# A nanobody against a Selenomonas DUF7678 domain

The only tryptophan in the target sequence sits in a loop at the binding site, near several glutamates and a helix rich in leucine and glutamine. The target was a DUF7678 domain-containing protein from Selenomonas, possibly a single domain of it, and the binder was a 118-residue nanobody. All structures and binding effects described here were predicted by computer, not measured.

Target sequence: MYTHGTIQIENETFTYDAKHFDEPSEYGIEGGRISKLGIRKGREVVLNYDRGWVIEPETEGAQLALLAICQKLN

Starting nanobody: EVQLVESGGGLVQPGGSLRLSCTASGMISENPIVGWYRQAPGNQRELAATIIGGGLPFYADSVKGRFTISRDKNTVYLQMNSLKPEDTAVYYCHLVFLVTEDDTDHYWGQGTQVTVSS

Modelled complex:
């Protein structure tokens, strides 16, 4: 299942695309349901997970966005 | 209101180890982000390590492989191994959590000095 969305963290807007399943797996973030996640701030990719970390979130804003998306989908 | 208590700083020789602790008290949401920031003299404060939710850690490249962040209930630890003079800084515990999707709460500790010197 694919979900695209937007999320606001304080004064920043992030867009995201997630591939997620009904069941957790070893490929998911923290063994969760999200197997693929991209988060962008404008045109900048601030997080990319694809069955493993490709781009780790380096800012607090990106980490908060990850937390919020995981609370919804993971 | 959340209160943060830091400990574990000190003076250590290069190659040594220190373990920082940050204990949070007060009303805390589930799965906050807890981080250690550091500020060396003349520099801006920078993120060293964070732990998200149930135990997902992220590290700055400068400390990766040497520092380990971990969480036990309301206490977050930063184990610092193979310390170098460039790790000398004041280390601040930082806690942040979502009140709502676009509203966050931030808390900072008072800072603990880490000095790595021959």
């Amino acid at each position: 299942m694919y979900t695209h969305g937007t999320i606001q963290i304080e004064n920043e807007t992030f867009t995201y695309d997630a591939k997620h399943f009904d069941e957790p797996s070893e490929y998911g973030i923290e063994g969760g349901r999200i197997s693929k996640l991209g988060i962008r701030k404008g045109r900048e990719v601030v997080l990319n997970y694809d069955r493993g970390w490709v781009i780790e979130p380096e800012t607090e804003g990106a980490q908060l966005a990850l937390l919020a998306i995981c609370q919804k989908l993971n | 209101e959340v209160q943060l208590v830091e400990s574990g700083g000190g003076l250590v020789q290069p190659g040594g180890s220190l373990r920082l602790s940050c204990t949070a008290s007060g009303m805390i949401s589930e799965n906050p982000i807890v981080g250690w920031y550091r500020q060396a003299p003349g520099n801006q404060r920078e993120l060293a390590a964070t732990i998200i939710g149930g135990g997902l850690p992220f590290y700055a490249d400068s400390v990766k492989g040497r520092f380990t962040i971990s969480r036990d209930k309301n206490t977050v630890y930063l184990q610092m191994n193979s310390l170098k003079p460039e790790d000398t800084a004041v280390y601040y515990c930082h806690l942040v959590f979502l009140v709502t999707e676009d509203d966050t709460d931030h808390y900072w500790g008072q800072g603990t000095q880490v000095t790595v010197s021959s």

Residues are numbered sequentially along each chain, not by an antibody scheme. Every mutation was made in the nanobody, and each step was compared with the parent sequence, the best design up to that point.

## Step 1: p.Ile33Asp

Ile33 in CDR1 rested against the target helix at Gln63, Leu64 and Leu67. With aspartate there, the nanobody was far less likely to bind, by the model. No reliable complex emerged, probably because a charged carboxylate is costly to bury against leucines.

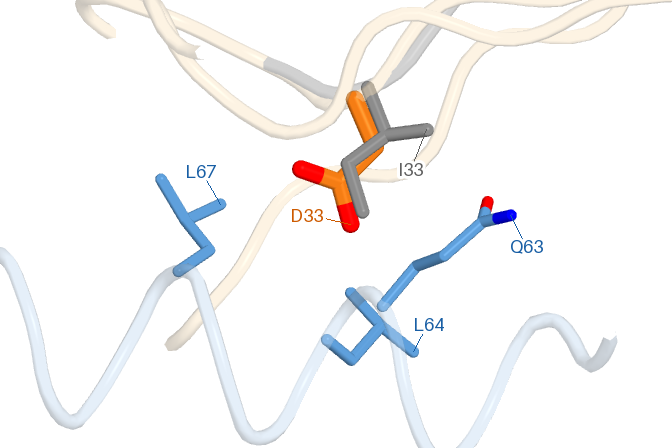
The p.Ile33Asp variant overlaid on the parent pose by Gln63, Leu64 and Leu67, with the old side chain gray, the new one orange and target residues blue. In every panel, a dashed line is a polar contact in that particular model; the text follows the consensus of the predictions, so the two can differ.

## Step 2: p.Thr50Asp and p.Phe58Ser

In CDR2, Thr50 hydrogen-bonded to target Gln63, while Phe58 lay against Trp53, Glu56, Pro57, Gln63 and Leu66. The pair was expected to hurt badly, and the binder could not be placed with confidence. Losing the ring or adding an acid near an acidic surface could each explain this.

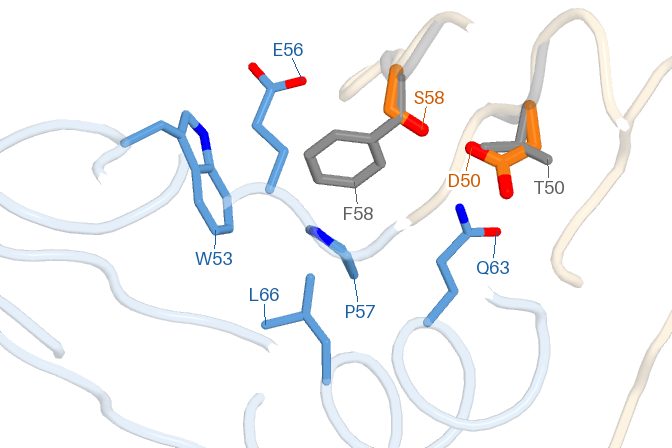
The variant overlaid on the parent pose, showing p.Phe58Ser and p.Thr50Asp near target Trp53, Pro57 and Gln63.

## Step 3: p.Ile52Leu and p.Phe58Tyr

Ile52 in CDR2 touched target Gln63, and Phe58 occupied the patch between Trp53 and the helix. This variant was a much poorer predicted binder, with no dependable pose. Even a shifted branch or an added hydroxyl may have disturbed the fit, but this step could not separate them.

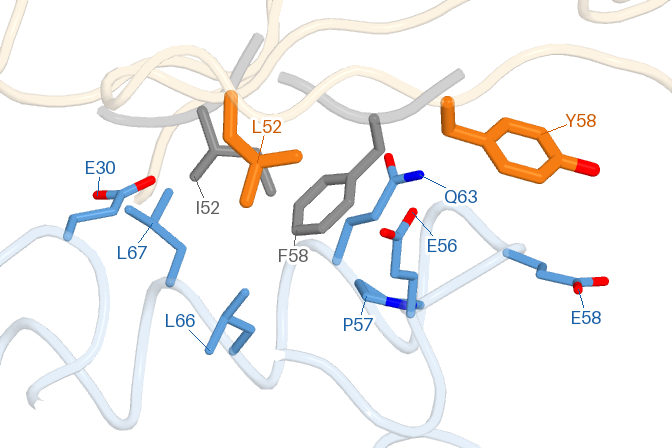
Mutations p.Phe58Tyr and p.Ile52Leu near target Pro57, Gln63, Leu66 and Leu67.

## Step 4: p.Ile52Asn and p.Leu56Gly

Ile52 met target Gln63, and Leu56, also in CDR2, leaned on Glu30 and Trp53. The result was expected to be a far weaker binder. Its position was uncertain, plausibly because the two mutations together stripped nonpolar surface from the loop.

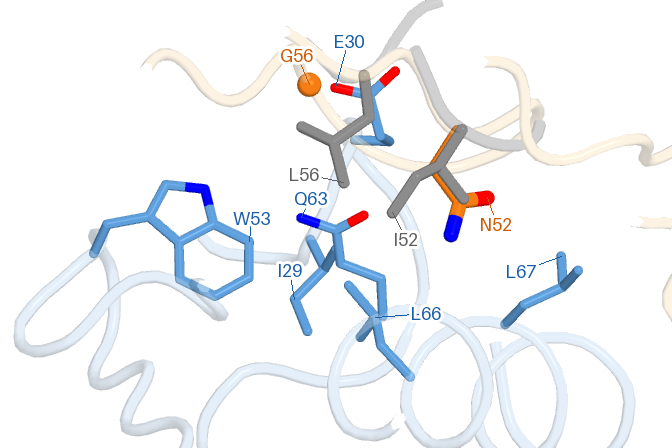
The variant overlaid on the parent pose, showing p.Ile52Asn and p.Leu56Gly near target Glu30, Trp53 and Gln63.

## Step 5: p.Phe58Arg

The Phe58 ring touched target Glu56 as well as Trp53, Pro57, Gln63 and Leu66. Arginine made binding much less likely, by the model, and gave no settled arrangement. Despite the nearby acid, the patch seemed to need a nonpolar ring more than a positive charge.

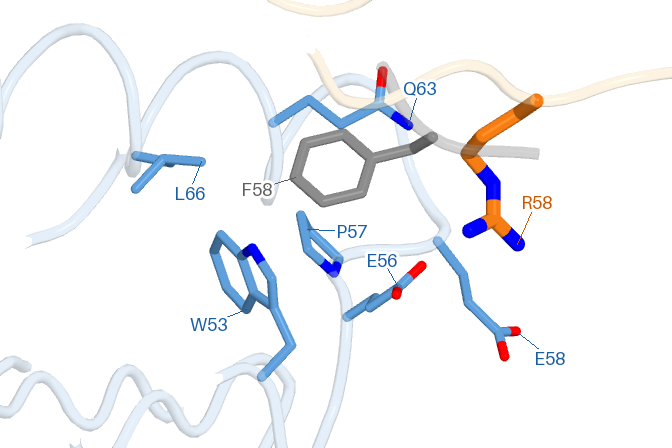
Mutation p.Phe58Arg among target Trp53, Glu56, Pro57 and Leu66.

## Step 6: p.Ile52Val

Ile52, which lay against target Gln63, was shortened by one carbon. The mutation was expected to help, and it entered the parent sequence. Val52 still touched Gln63, the binder's Gly55 backbone gained a hydrogen bond to target Glu30, and Leu56 left Trp53. The smaller side chain may have let CDR2 settle differently.

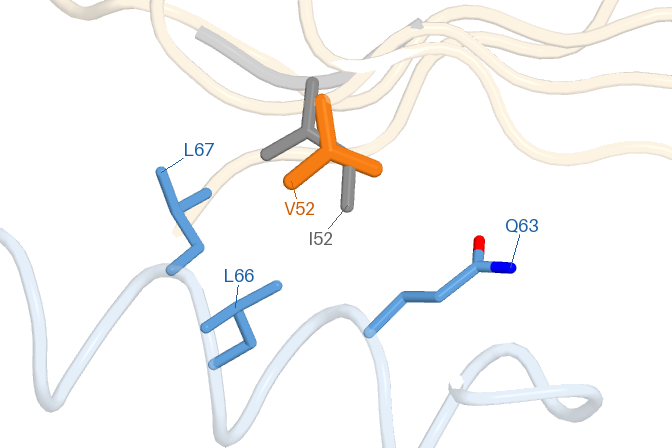
Mutation p.Ile52Val beside target Gln63, Leu66 and Leu67.

## Step 7: p.Gly53Val and p.Phe58Trp

Gly53 in CDR2 only grazed target Glu30 and Leu67, whereas Phe58 was well seated by Trp53 and Pro57. Enlarging both produced a much poorer predicted binder that lacked a trustworthy pose. Crowding at either position was a plausible cause.

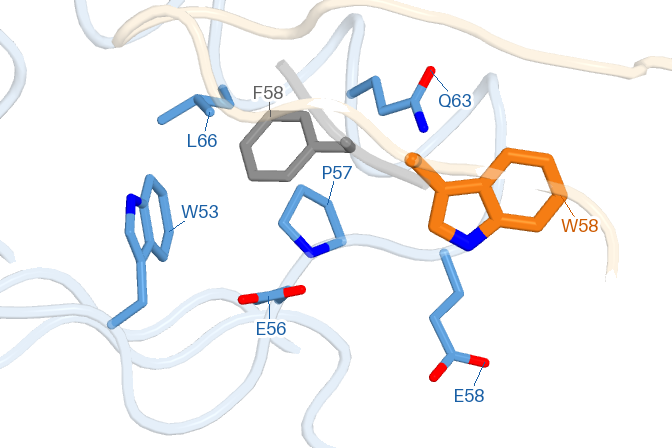
Mutation p.Phe58Trp near target Trp53, Pro57, Gln63 and Leu66.

## Step 8: p.Leu56Phe and p.Val96Tyr

Leu56 contacted target Glu30, and Val96 in CDR3 sat on Leu64. The two aromatic replacements were expected to hurt severely. The model found no convincing complex, perhaps because at least one ring was too bulky for its place.

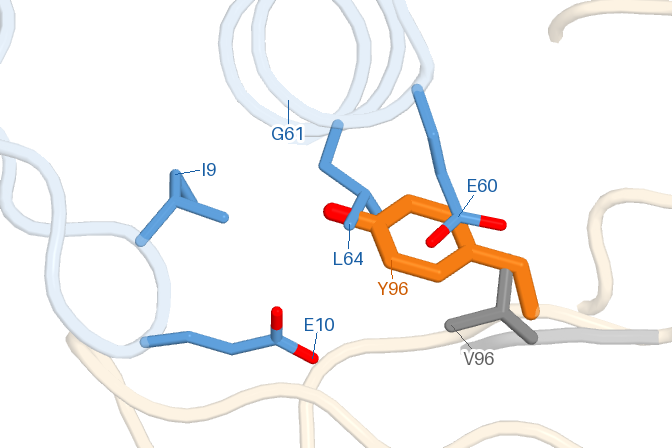
The variant overlaid on the parent pose, showing p.Val96Tyr near target Glu10, Glu60 and Leu64.

## Step 9: p.Gly55His and p.Leu56Arg

Both residues met target Glu30, Gly55 through a backbone hydrogen bond and Leu56 through side-chain contact. By the model, this variant was far less likely to bind, and its placement was unreliable. Arginine might have paired with the glutamate, but the loop may have needed glycine's backbone freedom, a nonpolar residue at 56, or both.

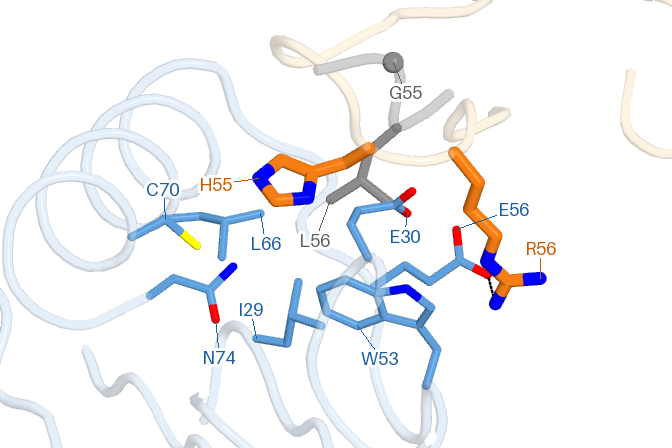
Mutations p.Leu56Arg and p.Gly55His near target Ile29, Glu30, Trp53 and Leu66.

## Step 10: p.Phe58Tyr

Tyrosine was now tried alone in place of Phe58, which still lay among target Trp53, Glu56, Pro57, Gln63 and Leu66. A much weaker binder was expected, again without a dependable pose. The patch apparently could not accommodate even a hydroxyl, which may also account for step 3.

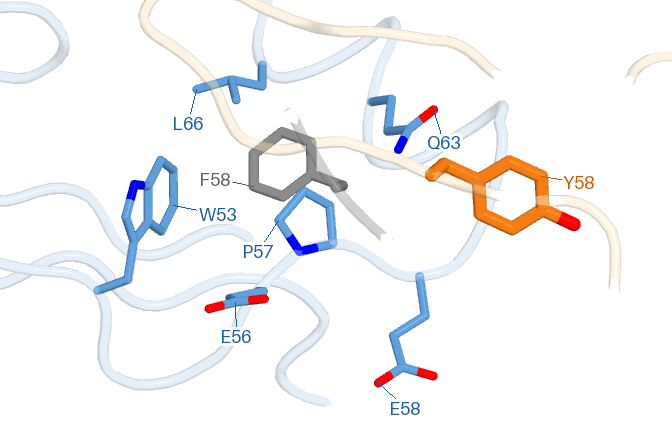
Mutation p.Phe58Tyr among target Trp53, Glu56, Pro57 and Gln63.

## Step 11: p.Leu56Met and p.His106Lys

Leu56 touched target Glu30, and His106 in CDR3 hydrogen-bonded to Glu10. Together the mutations gave a better predicted binder, and both were kept. Met56 reached Leu66 as well as Glu30, and Lys106 formed salt bridges with Glu10 and Glu60. Framework Tyr37 lost a hydrogen bond to Glu60, and Thr50 lost its packing against Gln63. Flexible nonpolar reach and charge pairing may each have contributed, but neither was tested alone.

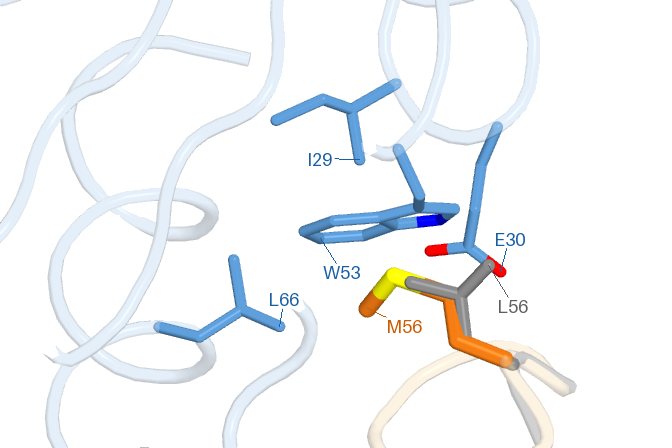
Mutation p.Leu56Met near target Ile29, Glu30, Trp53 and Leu66.

## Step 12: p.Gly53Val and p.Thr104Phe

Gly53 brushed target Leu67, while Thr104 in CDR3 hydrogen-bonded to Glu10 and touched Leu64. The combination was expected to hurt greatly and left the complex ill defined. Valine at 53 was shared with step 7, making it a suspect, although the bulky phenylalanine could also have been responsible.

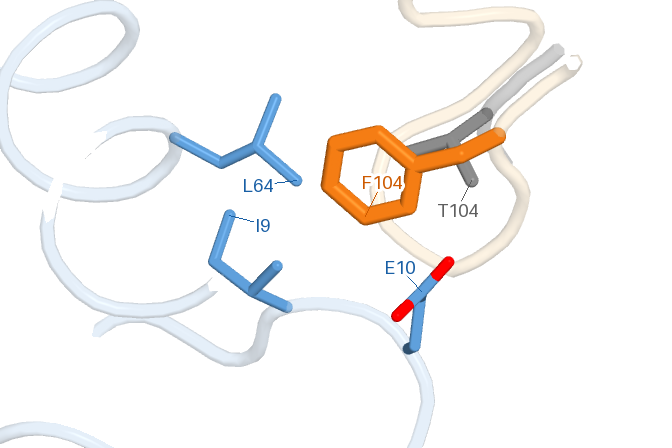
The variant overlaid on the parent pose, showing p.Thr104Phe near target Ile9, Glu10 and Leu64.

## Step 13: p.Asn31Ser

Asn31 in CDR1 lay against target Leu67. Serine made the nanobody a much poorer predicted binder. Ser31 only skimmed Gln71, and although Ile33 gained contact with Leu67, both Val96 and Leu98 in CDR3 came away from Leu64. Asparagine may therefore have helped position the binder along the helix.

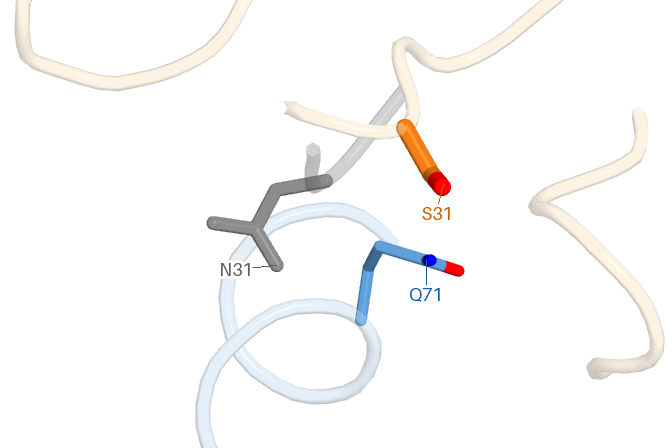
Mutation p.Asn31Ser near target Gln71, with the parent binder overlaid on the new pose.

## Step 14: p.Phe58Ile

Phe58 spanned the target's Trp53, Glu56, Pro57, Gln63 and Leu66. The isoleucine variant was expected to be a far weaker binder. Ile58 retained only Pro57, and the binder's Thr50 lost its hydrogen bond to Gln63. Hydrophobicity alone seemed insufficient without the flat ring's shape and reach.

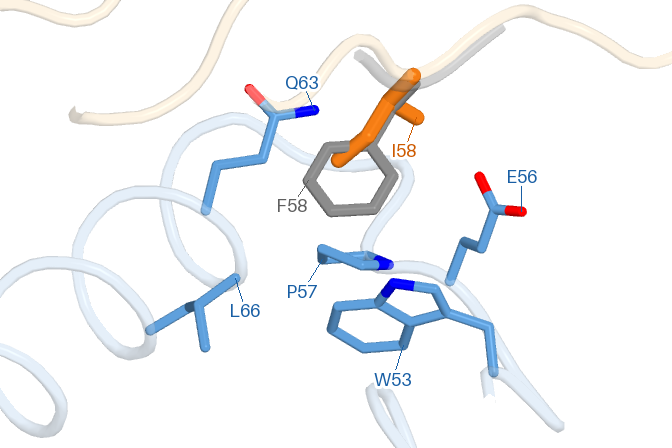
Mutation p.Phe58Ile near target Trp53, Pro57, Gln63 and Leu66.

## Step 15: p.Thr104Val

Thr104 hydrogen-bonded to target Glu10 and rested on Leu64. Replacing its hydroxyl with a methyl made binding more likely, by the model, and the mutation was carried forward. Val104 kept Leu64 but gave up the hydrogen bond. Elsewhere, Tyr37 regained its bond to target Glu60 and the Gly54 backbone formed one with Glu30. A nonpolar neighbor probably suited Leu64, while Lys106 could still satisfy Glu10.

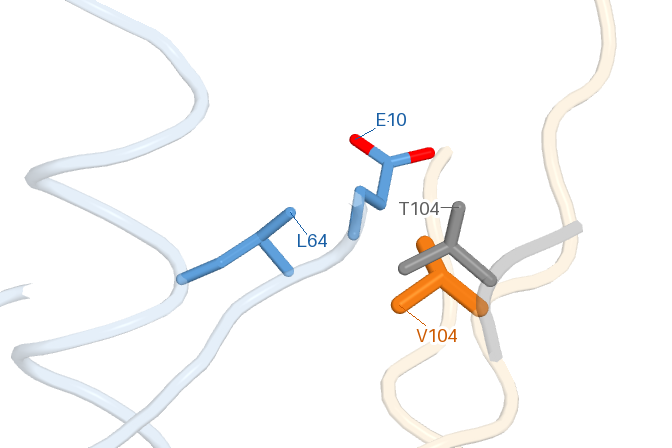
Mutation p.Thr104Val beside target Glu10 and Leu64.

## Step 16: p.His94Lys and p.Val104Ile

In CDR3, His94 hydrogen-bonded to target Glu60 and Val104 touched Leu64. This pair was expected to help, and it joined the parent sequence. Lys94 made a salt bridge with Glu60, Ile104 contacted both Glu10 and Leu64, and the binder's Glu101 gained contact with Ala68. Better charge pairing, fuller packing or both could explain the gain.

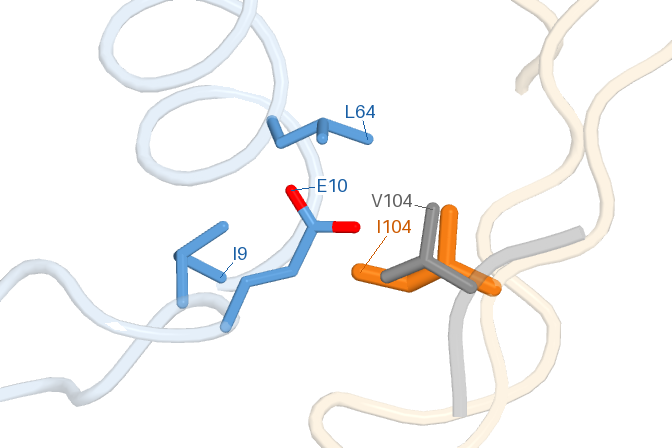
Mutation p.Val104Ile near target Ile9, Glu10 and Leu64.

## Step 17: p.Leu98Met

Leu98 in CDR3 lay along target Leu64, Leu67 and Ala68, with its backbone hydrogen-bonded to Gln71. Methionine left predicted binding about the same, so leucine stayed. Met98 covered the same nonpolar residues without the hydrogen bond, suggesting that either side chain could serve.

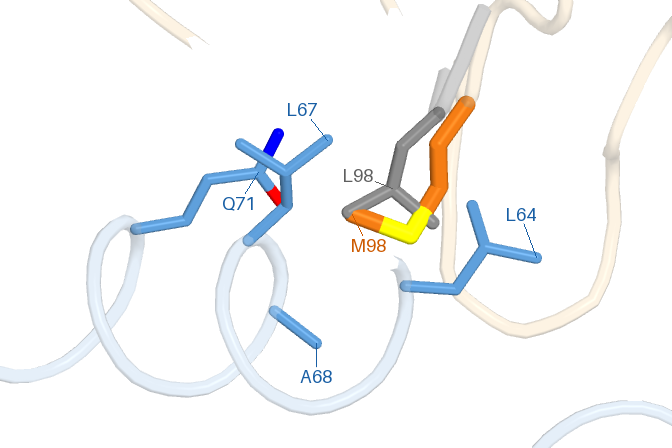
Mutation p.Leu98Met along target Leu64, Leu67, Ala68 and Gln71.

## The final design

The best design came from step 16 and carried p.Ile52Val, p.Leu56Met, p.His94Lys, p.Thr104Ile and p.His106Lys. It was a far better predicted binder than the starting nanobody, with a confidently modelled interface.

Final nanobody: EVQLVESGGGLVQPGGSLRLSCTASGMISENPIVGWYRQAPGNQRELAATIVGGGMPFYADSVKGRFTISRDKNTVYLQMNSLKPEDTAVYYCKLVFLVTEDDIDKYWGQGTQVTVSS

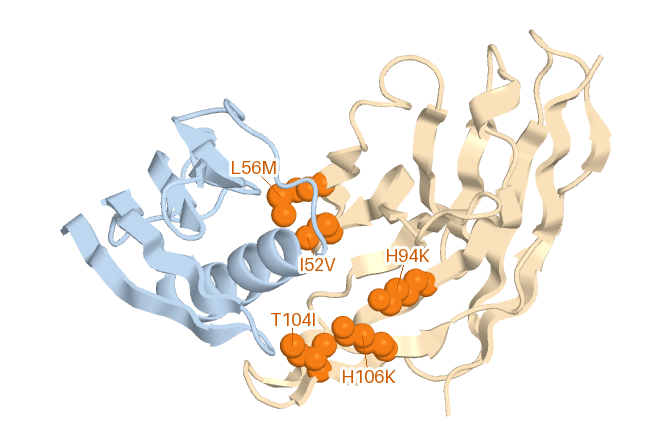
The final complex, with the target pale blue, the binder pale orange and side chains that differ from the start as orange spheres.

## What the predictions favored

The predictions favored aliphatic cover for the target's Leu64, Leu67 and Ala68, supplied by the binder's Ile33, Val52, Val96, Leu98 and Ile104. Beside Trp53 and Pro57 they favored phenylalanine at binder position 58, where tyrosine, arginine and isoleucine each sharply reduced predicted binding on their own.

Around this core, the preferred design placed Lys94 and Lys106 against the target's Glu60 and Glu10, Lys64 against Glu56, and Glu101 against Lys72. Thr50 hydrogen-bonded to target Gln63, Met56 reached Ile29 and Leu66, and the Gly54 and Gly55 backbones bonded to Glu30. The binder's Asp61 remained close to the like-charged target Glu58, a possible repulsion that was never tested.

The predictions argued against aspartate at binder position 33, serine at 31 and replacing Phe58. Side chains in place of Gly53 or Gly55, and aromatic rings at 56, 96 or 104, also warranted caution, though they were tried only alongside other mutations.